Researcher: The target is a bacterial SET domain-containing protein-lysine N-methyltransferase, with this sequence: MGQVIAPFYARATLKQPTYLTVQIDDDEHILLGPEFLQYINHSCDPNAFFDTTEMKLVALKEIKPNEDITFFYPSTEWKMDQAFECLCGSPHCLKIIQGAYKMTKEQQLSYKLNNFIIRKIQESVI

The starting binder is this nanobody, numbered sequentially along its chain: QVQLQESGGGLVQAGGSLRLSCAASGNIFRDNAIGWYRQAPGKEREFVAGISAVGLILYADSVKGRFTISRDNAKNTVYLQMNSLKPEDTAVYYCAVLLYRGSSDPSEFDYWGQGTQVTVSS

Modeller: Every structure and effect here comes from comparing computer predictions, not from measurement.

Researcher: The binder's Glu108, in CDR3, grazes the target's His92. What is the predicted net effect of Glu108Pro on binding?

Modeller: No net effect. Proline grazes His92 too, so the acidic side chain seems to add little. Elsewhere, the binder's Lys64 no longer sits near the target's like-charged Lys105. We keep the starting design.

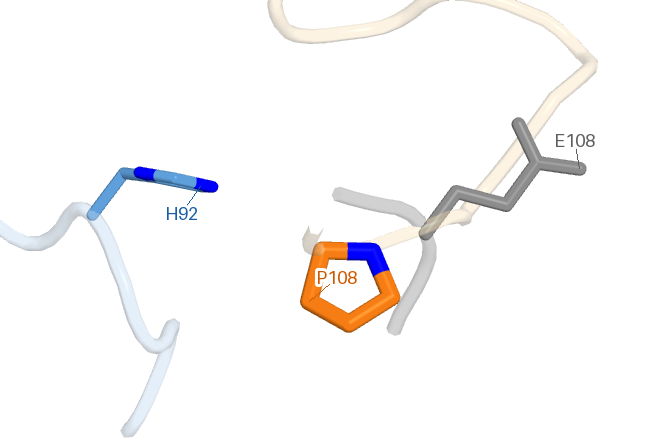
Glu108Pro beside the target's His92, with the old side chain gray, the new one orange and target residues blue. In every panel, a dashed line is a polar contact in that particular model; the text goes by what most predictions agree on, which may be fewer bonds.

Researcher: Take Gly55Asp in CDR2 with Pro106Ser and Phe109Pro in CDR3. Of the old residues, only Pro106 has a steady contact, with the target's Asp45. Is predicted binding preserved?

Modeller: No, it's reduced, and the binder has no reliable placement. Changing glycine and proline positions may reshape the loops, but no single replacement can be blamed.

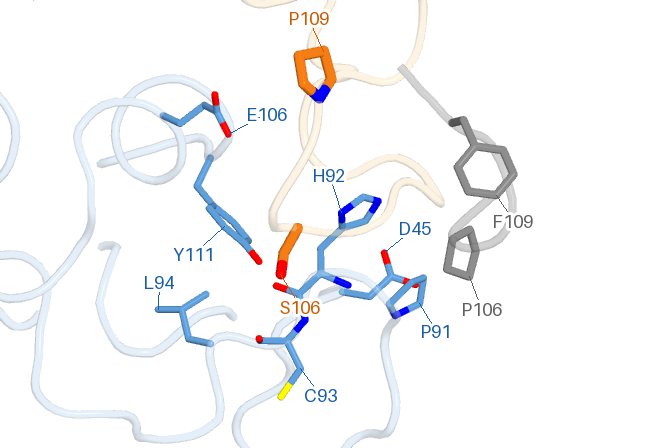
Pro106Ser and Phe109Pro, overlaid on the earlier pose, with target residues including Asp45, His92 and Tyr111.

Researcher: The binder's Tyr59, in CDR2, hydrogen-bonds through its backbone to the target's Lys105. Where does Tyr59Gly land relative to the best design so far?

Modeller: On par in the prediction, so it isn't adopted. Glycine makes the same backbone bond, which probably explains why the ring is dispensable. The binder's Lys64 again loses its proximity to Lys105.

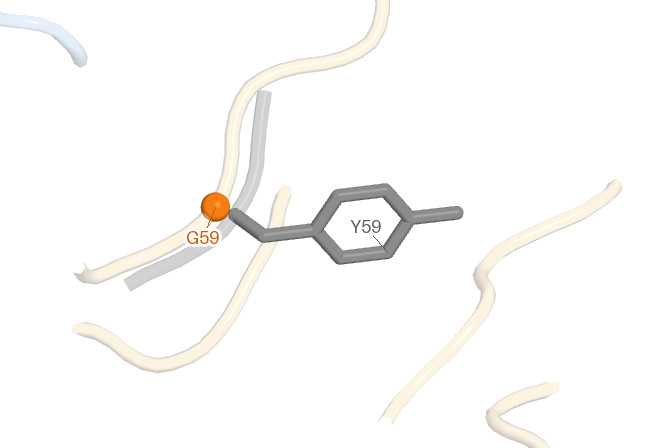
Tyr59Gly, with no target residue near enough to be drawn.

Researcher: Ser52, in CDR2, just brushes the target's Leu109. Tell me whether Ser52Asn affects binding.

Modeller: It seems to: predicted binding improves. Asparagine rests against Leu109 and hydrogen-bonds to its backbone. The longer side chain and its amide probably bridge a gap that serine cannot. This variant becomes the best design so far.

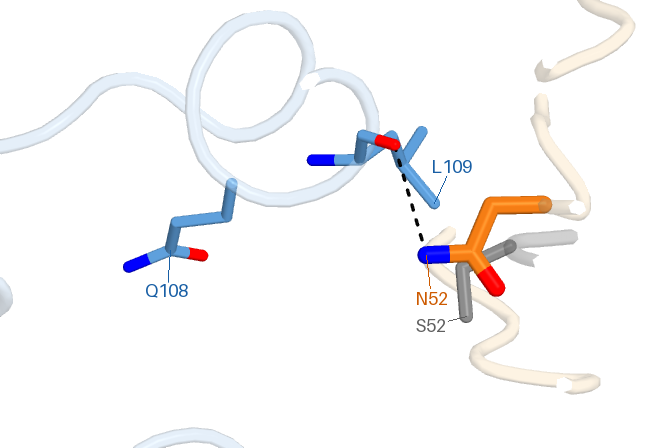
Ser52Asn with the target's Gln108 and Leu109.

Researcher: Consider Ile51Ala and Leu56Phe in CDR2, with Arg101Glu in CDR3. Ile51 grazes the target's Leu109, and Leu56 leans on it. Arg101 lies against the target's His92, Ser110 and Tyr111, hydrogen-bonding to His92 and, backbone to backbone, to Ser110. Is this predicted to strengthen or weaken binding?

Modeller: To weaken it greatly, with no dependable binding position. Reversing the charge of such a well-connected arginine could be costly, as could crowding Leu109 with a ring, but the effects can't be separated.

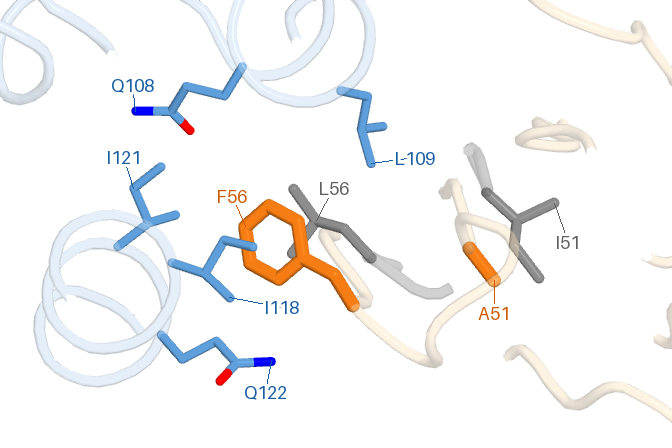
Leu56Phe and Ile51Ala with target residues including Leu109, Ile118 and Ile121.

Researcher: Ser104, in CDR3, only skims the target's Lys61. Compared with the best design so far, does Ser104Asp improve binding?

Modeller: No, predicted binding is on a par. Aspartate makes fuller contact with Lys61, but no salt bridge appears despite the opposite charges, which may be why it gains nothing. Serine stays.

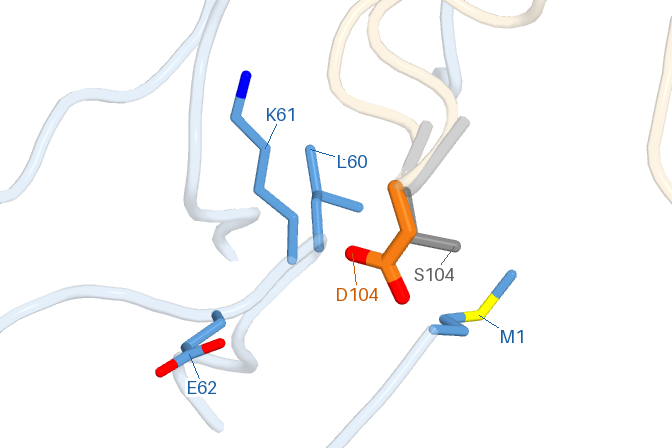
Ser104Asp with the target's Met1, Leu60, Lys61 and Glu62.

Researcher: Ala33, in CDR1, sits against the target's Leu109. In CDR3, Leu98 brushes the target's Glu106 and Ser110, and Gly102 its Asp45, Pro46, Leu60 and Lys61. What is the net effect of Ala33Arg, Leu98Pro and Gly102Pro?

Modeller: A large predicted loss in binding, leaving the placement uncertain. Arginine may not fit where alanine meets Leu109, and two prolines could distort CDR3. Any of the three might be responsible.

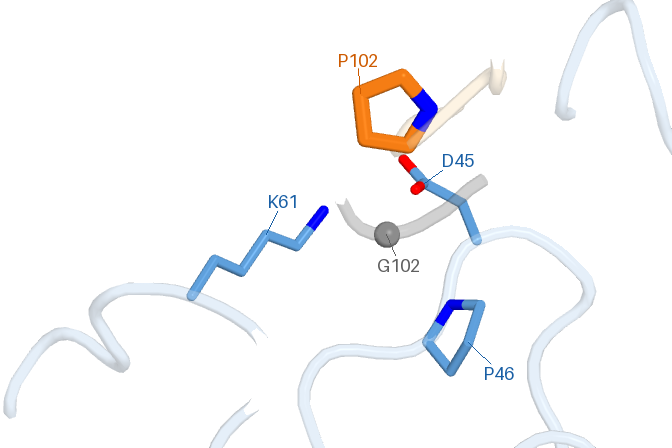
Gly102Pro, overlaid on the earlier pose, with the target's Asp45, Pro46 and Lys61.

Researcher: In CDR2, Gly50 grazes the target's Leu109, Leu56 leans on it, and Leu58 contacts it along with the target's Lys105 and Ile121. Is binding preserved with Gly50Phe, Leu56Ser and Leu58Gln?

Modeller: No, it's predicted to fall sharply, and no convincing complex emerges. The combination adds bulk beside Leu109 while swapping two leucines for polar residues, which plausibly spoils the hydrophobic fit.

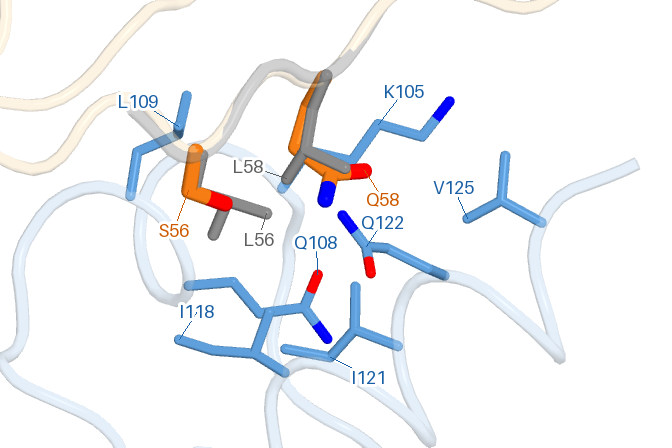
Leu58Gln and Leu56Ser, overlaid on the earlier pose, with target residues including Lys105, Leu109 and Ile121.

Researcher: Leu99, in CDR3, makes only slight contact with the target's Ser110. Where does Leu99Phe land?

Modeller: Level with the best design so far in predicted binding. The ring's contact with Ser110 is just as slight, so the extra bulk apparently finds little to cover. We keep leucine.

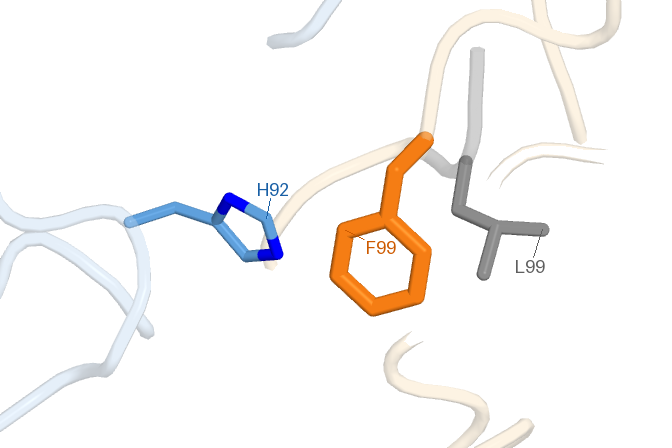
Leu99Phe with the target's His92.

Researcher: The binder's Leu56 rests on the target's Leu109. Tell me whether Leu56Ile affects binding.

Modeller: It seems to: predicted binding weakens greatly, and the binder finds no reliable position. The two residues share size and hydrophobicity, so shape is the likely issue. Isoleucine branches nearer the backbone, which may disturb CDR2, though there are no new contacts to confirm that.

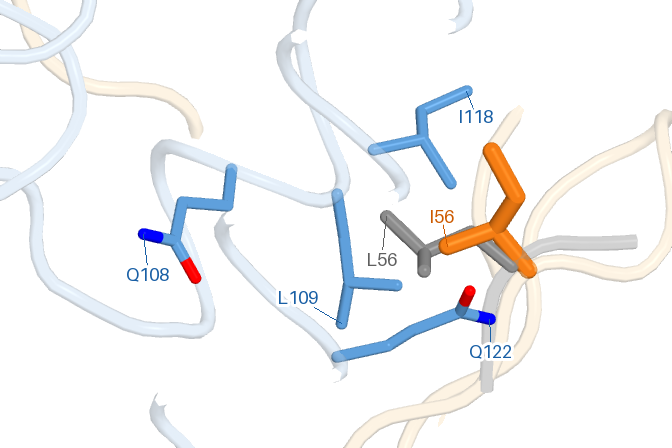
Leu56Ile, overlaid on the earlier pose, with the target's Gln108, Leu109, Ile118 and Gln122.

Researcher: Take Ile51Val, Leu98Ser and Tyr100Asp. Ile51 brushes the target's Leu109, and Leu98 its Glu106 and Ser110. Tyr100, in CDR3, lies along the target's Ser110, Tyr111 and Lys112, hydrogen-bonding to the Lys112 backbone. Is binding predicted to strengthen or weaken?

Modeller: To weaken severely, with no trustworthy placement. All three side chains shrink and two become much more polar, so lost nonpolar surface is a reasonable guess, without singling one out.

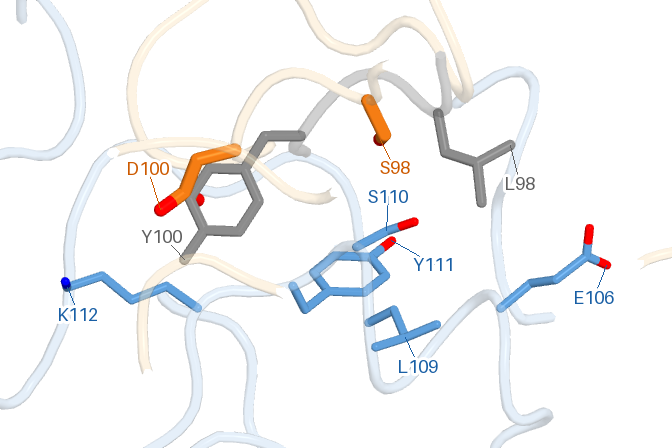
Tyr100Asp and Leu98Ser with target residues including Glu106, Ser110, Tyr111 and Lys112.

Researcher: The binder's Leu58 touches the target's Lys105, Leu109 and Ile121. Does Leu58Tyr improve on the best design so far?

Modeller: No, predicted binding declines steeply, and the complex is no longer modelled with confidence. A broad, rigid ring may be unable to settle among those three side chains.

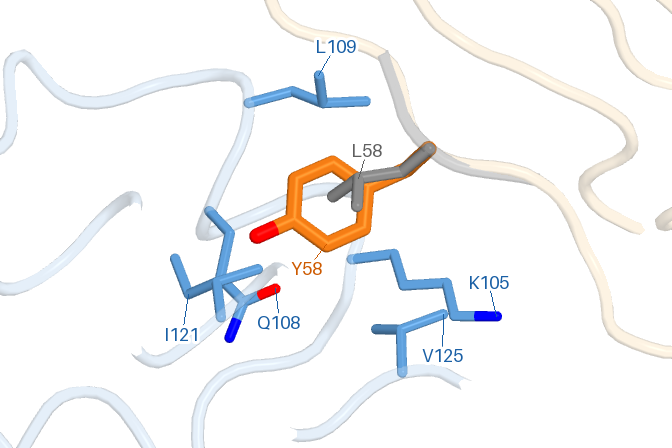
Leu58Tyr, overlaid on the earlier pose, with target residues including Lys105, Leu109 and Ile121.

Researcher: The binder's Gly102 lightly touches the target's Asp45, Pro46, Leu60 and Lys61. What is the net effect of Gly102Val?

Modeller: A net loss in predicted binding, even though valine sits against Pro46 and Leu60. Those contacts don't explain the loss. CDR3 may need glycine's backbone freedom here.

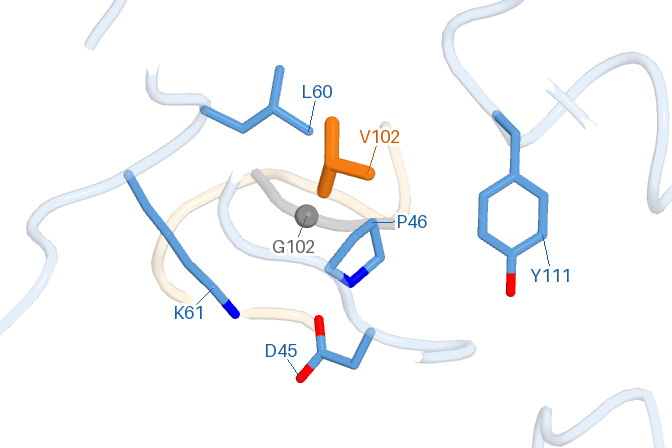
Gly102Val with target residues including Asp45, Pro46 and Leu60.

Researcher: Now combine Leu58Arg, Tyr59Gly and Glu108Pro. Leu58 contacts the target's Lys105, Leu109 and Ile121, Tyr59's backbone bonds to Lys105, and Glu108 grazes the target's His92. Is binding preserved?

Modeller: Preserved and improved, by prediction, so all three carry forward. Arginine keeps leucine's contacts and adds a hydrogen bond to the target's Gln108, despite the like charge of Lys105 nearby. Gly59 and Pro108 keep their predecessors' contacts. Arginine's slender, flexible stem may fit where tyrosine's ring cannot, while its tip reaches a polar partner. The other two replacements were each neutral in the starting design, which points toward Arg58, but no variant isolates it.

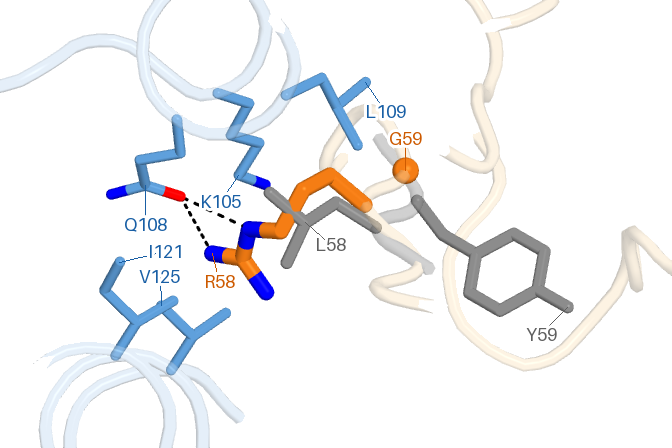
Leu58Arg and Tyr59Gly with target residues including Lys105, Gln108, Leu109 and Ile121.

Researcher: In CDR3, Leu99 brushes the target's Ser110, Gly102's backbone now hydrogen-bonds to its Asp45, and Ser103 skims its Lys61. Where does a variant with Leu99Ile, Gly102Arg and Ser103Gly land?

Modeller: Far below the best design so far in predicted binding, with no dependable placement. That fits a preference for glycine at position 102, though the other replacements may contribute.

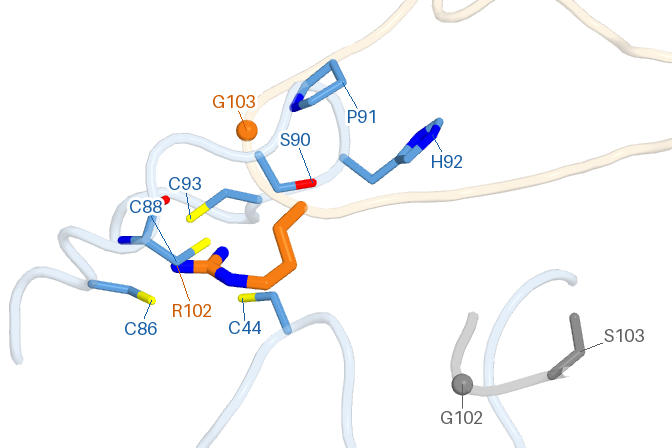
Gly102Arg and Ser103Gly, overlaid on the earlier pose, with target residues including Cys44, Pro91 and His92.

Researcher: The binder's Gly50 just reaches the target's Leu109. Tell me whether Gly50Val affects binding.

Modeller: It seems to: predicted binding weakens drastically, and the binder's position becomes uncertain. Glycine may leave room that Leu109 needs, which would also fit the loss in the variant containing Gly50Phe.

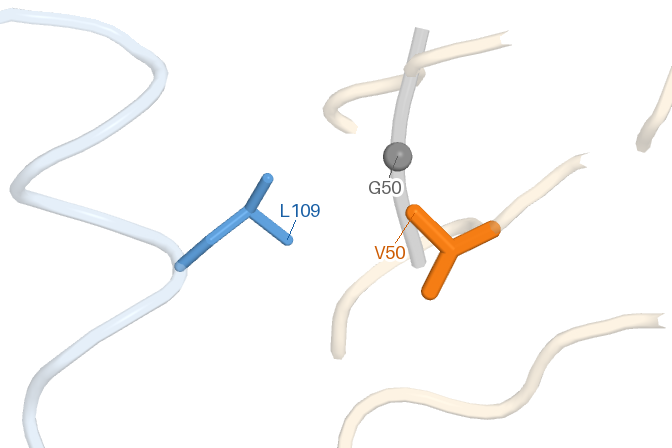
Gly50Val with the target's Leu109.

Researcher: The binder's Tyr100 now rests against the target's Ser110 and Tyr111. Is Tyr100Leu predicted to strengthen or weaken binding?

Modeller: To strengthen it, so leucine is kept. It nestles against the target's Tyr111 and Lys112, and elsewhere the binder's Leu56 gains contact with the target's Ile121. A compact hydrophobic side chain may suit the tyrosine ring and lysine stem, letting the binder seat better.

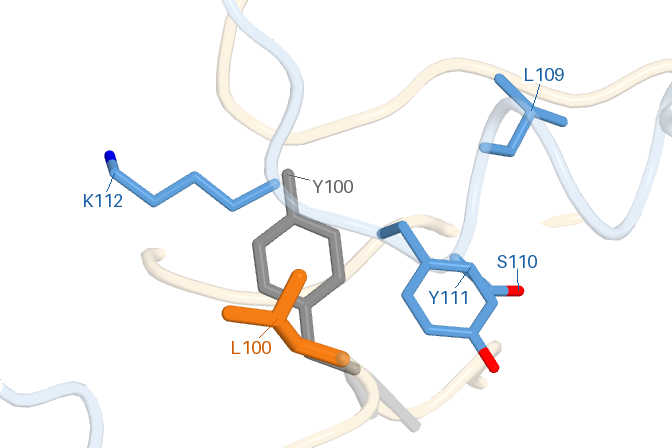
Tyr100Leu with the target's Leu109, Ser110, Tyr111 and Lys112.

Researcher: Which design is best overall?

Modeller: The one carrying Ser52Asn, Leu58Arg, Tyr59Gly, Tyr100Leu and Glu108Pro. Its predicted binding is far better than the start's, with moderate confidence in the interface. Its sequence is: QVQLQESGGGLVQAGGSLRLSCAASGNIFRDNAIGWYRQAPGKEREFVAGINAVGLIRGADSVKGRFTISRDNAKNTVYLQMNSLKPEDTAVYYCAVLLLRGSSDPSPFDYWGQGTQVTVSS

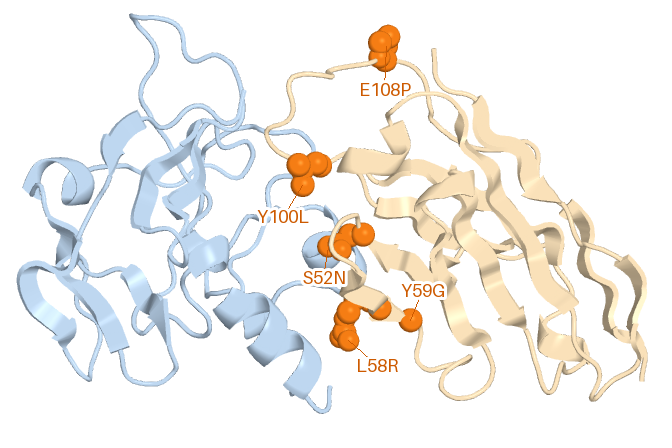
The final complex, with the target pale blue, the binder pale orange and side chains that differ from the start as orange spheres.

Researcher: What does this target want from a binder?

Modeller: The predictions favor a close, mostly nonpolar fit around the target's helical Leu109, supplied by the binder's Ala33, Phe47, Asn52, Leu56, Arg58 and Leu98. They favor glycine at binder position 50, asparagine over serine at 52, and leucine's shape at 56. At 58, a flexible chain with a polar tip appears to suit the target's Ile121 and Gln108.

Polar contacts border that patch, though most go untested individually. The binder's Tyr37 hydrogen-bonds to the target's Glu106, while the target's Lys105 takes a salt bridge from the binder's Asp61 and a backbone bond from Gly59. In CDR3, the predictions favor leucine at 100 against the target's Tyr111 and Lys112, Arg101 bonding to its His92 and Ser110, and glycine at 102 beside its Asp45.

Binder positions 59, 99, 104 and 108 tolerate the single replacements tried. The predictions argue against valine at 50 or 102, isoleucine at 56 and tyrosine at 58, which suggests avoiding rigid bulk or branching near the backbone where the fit is close.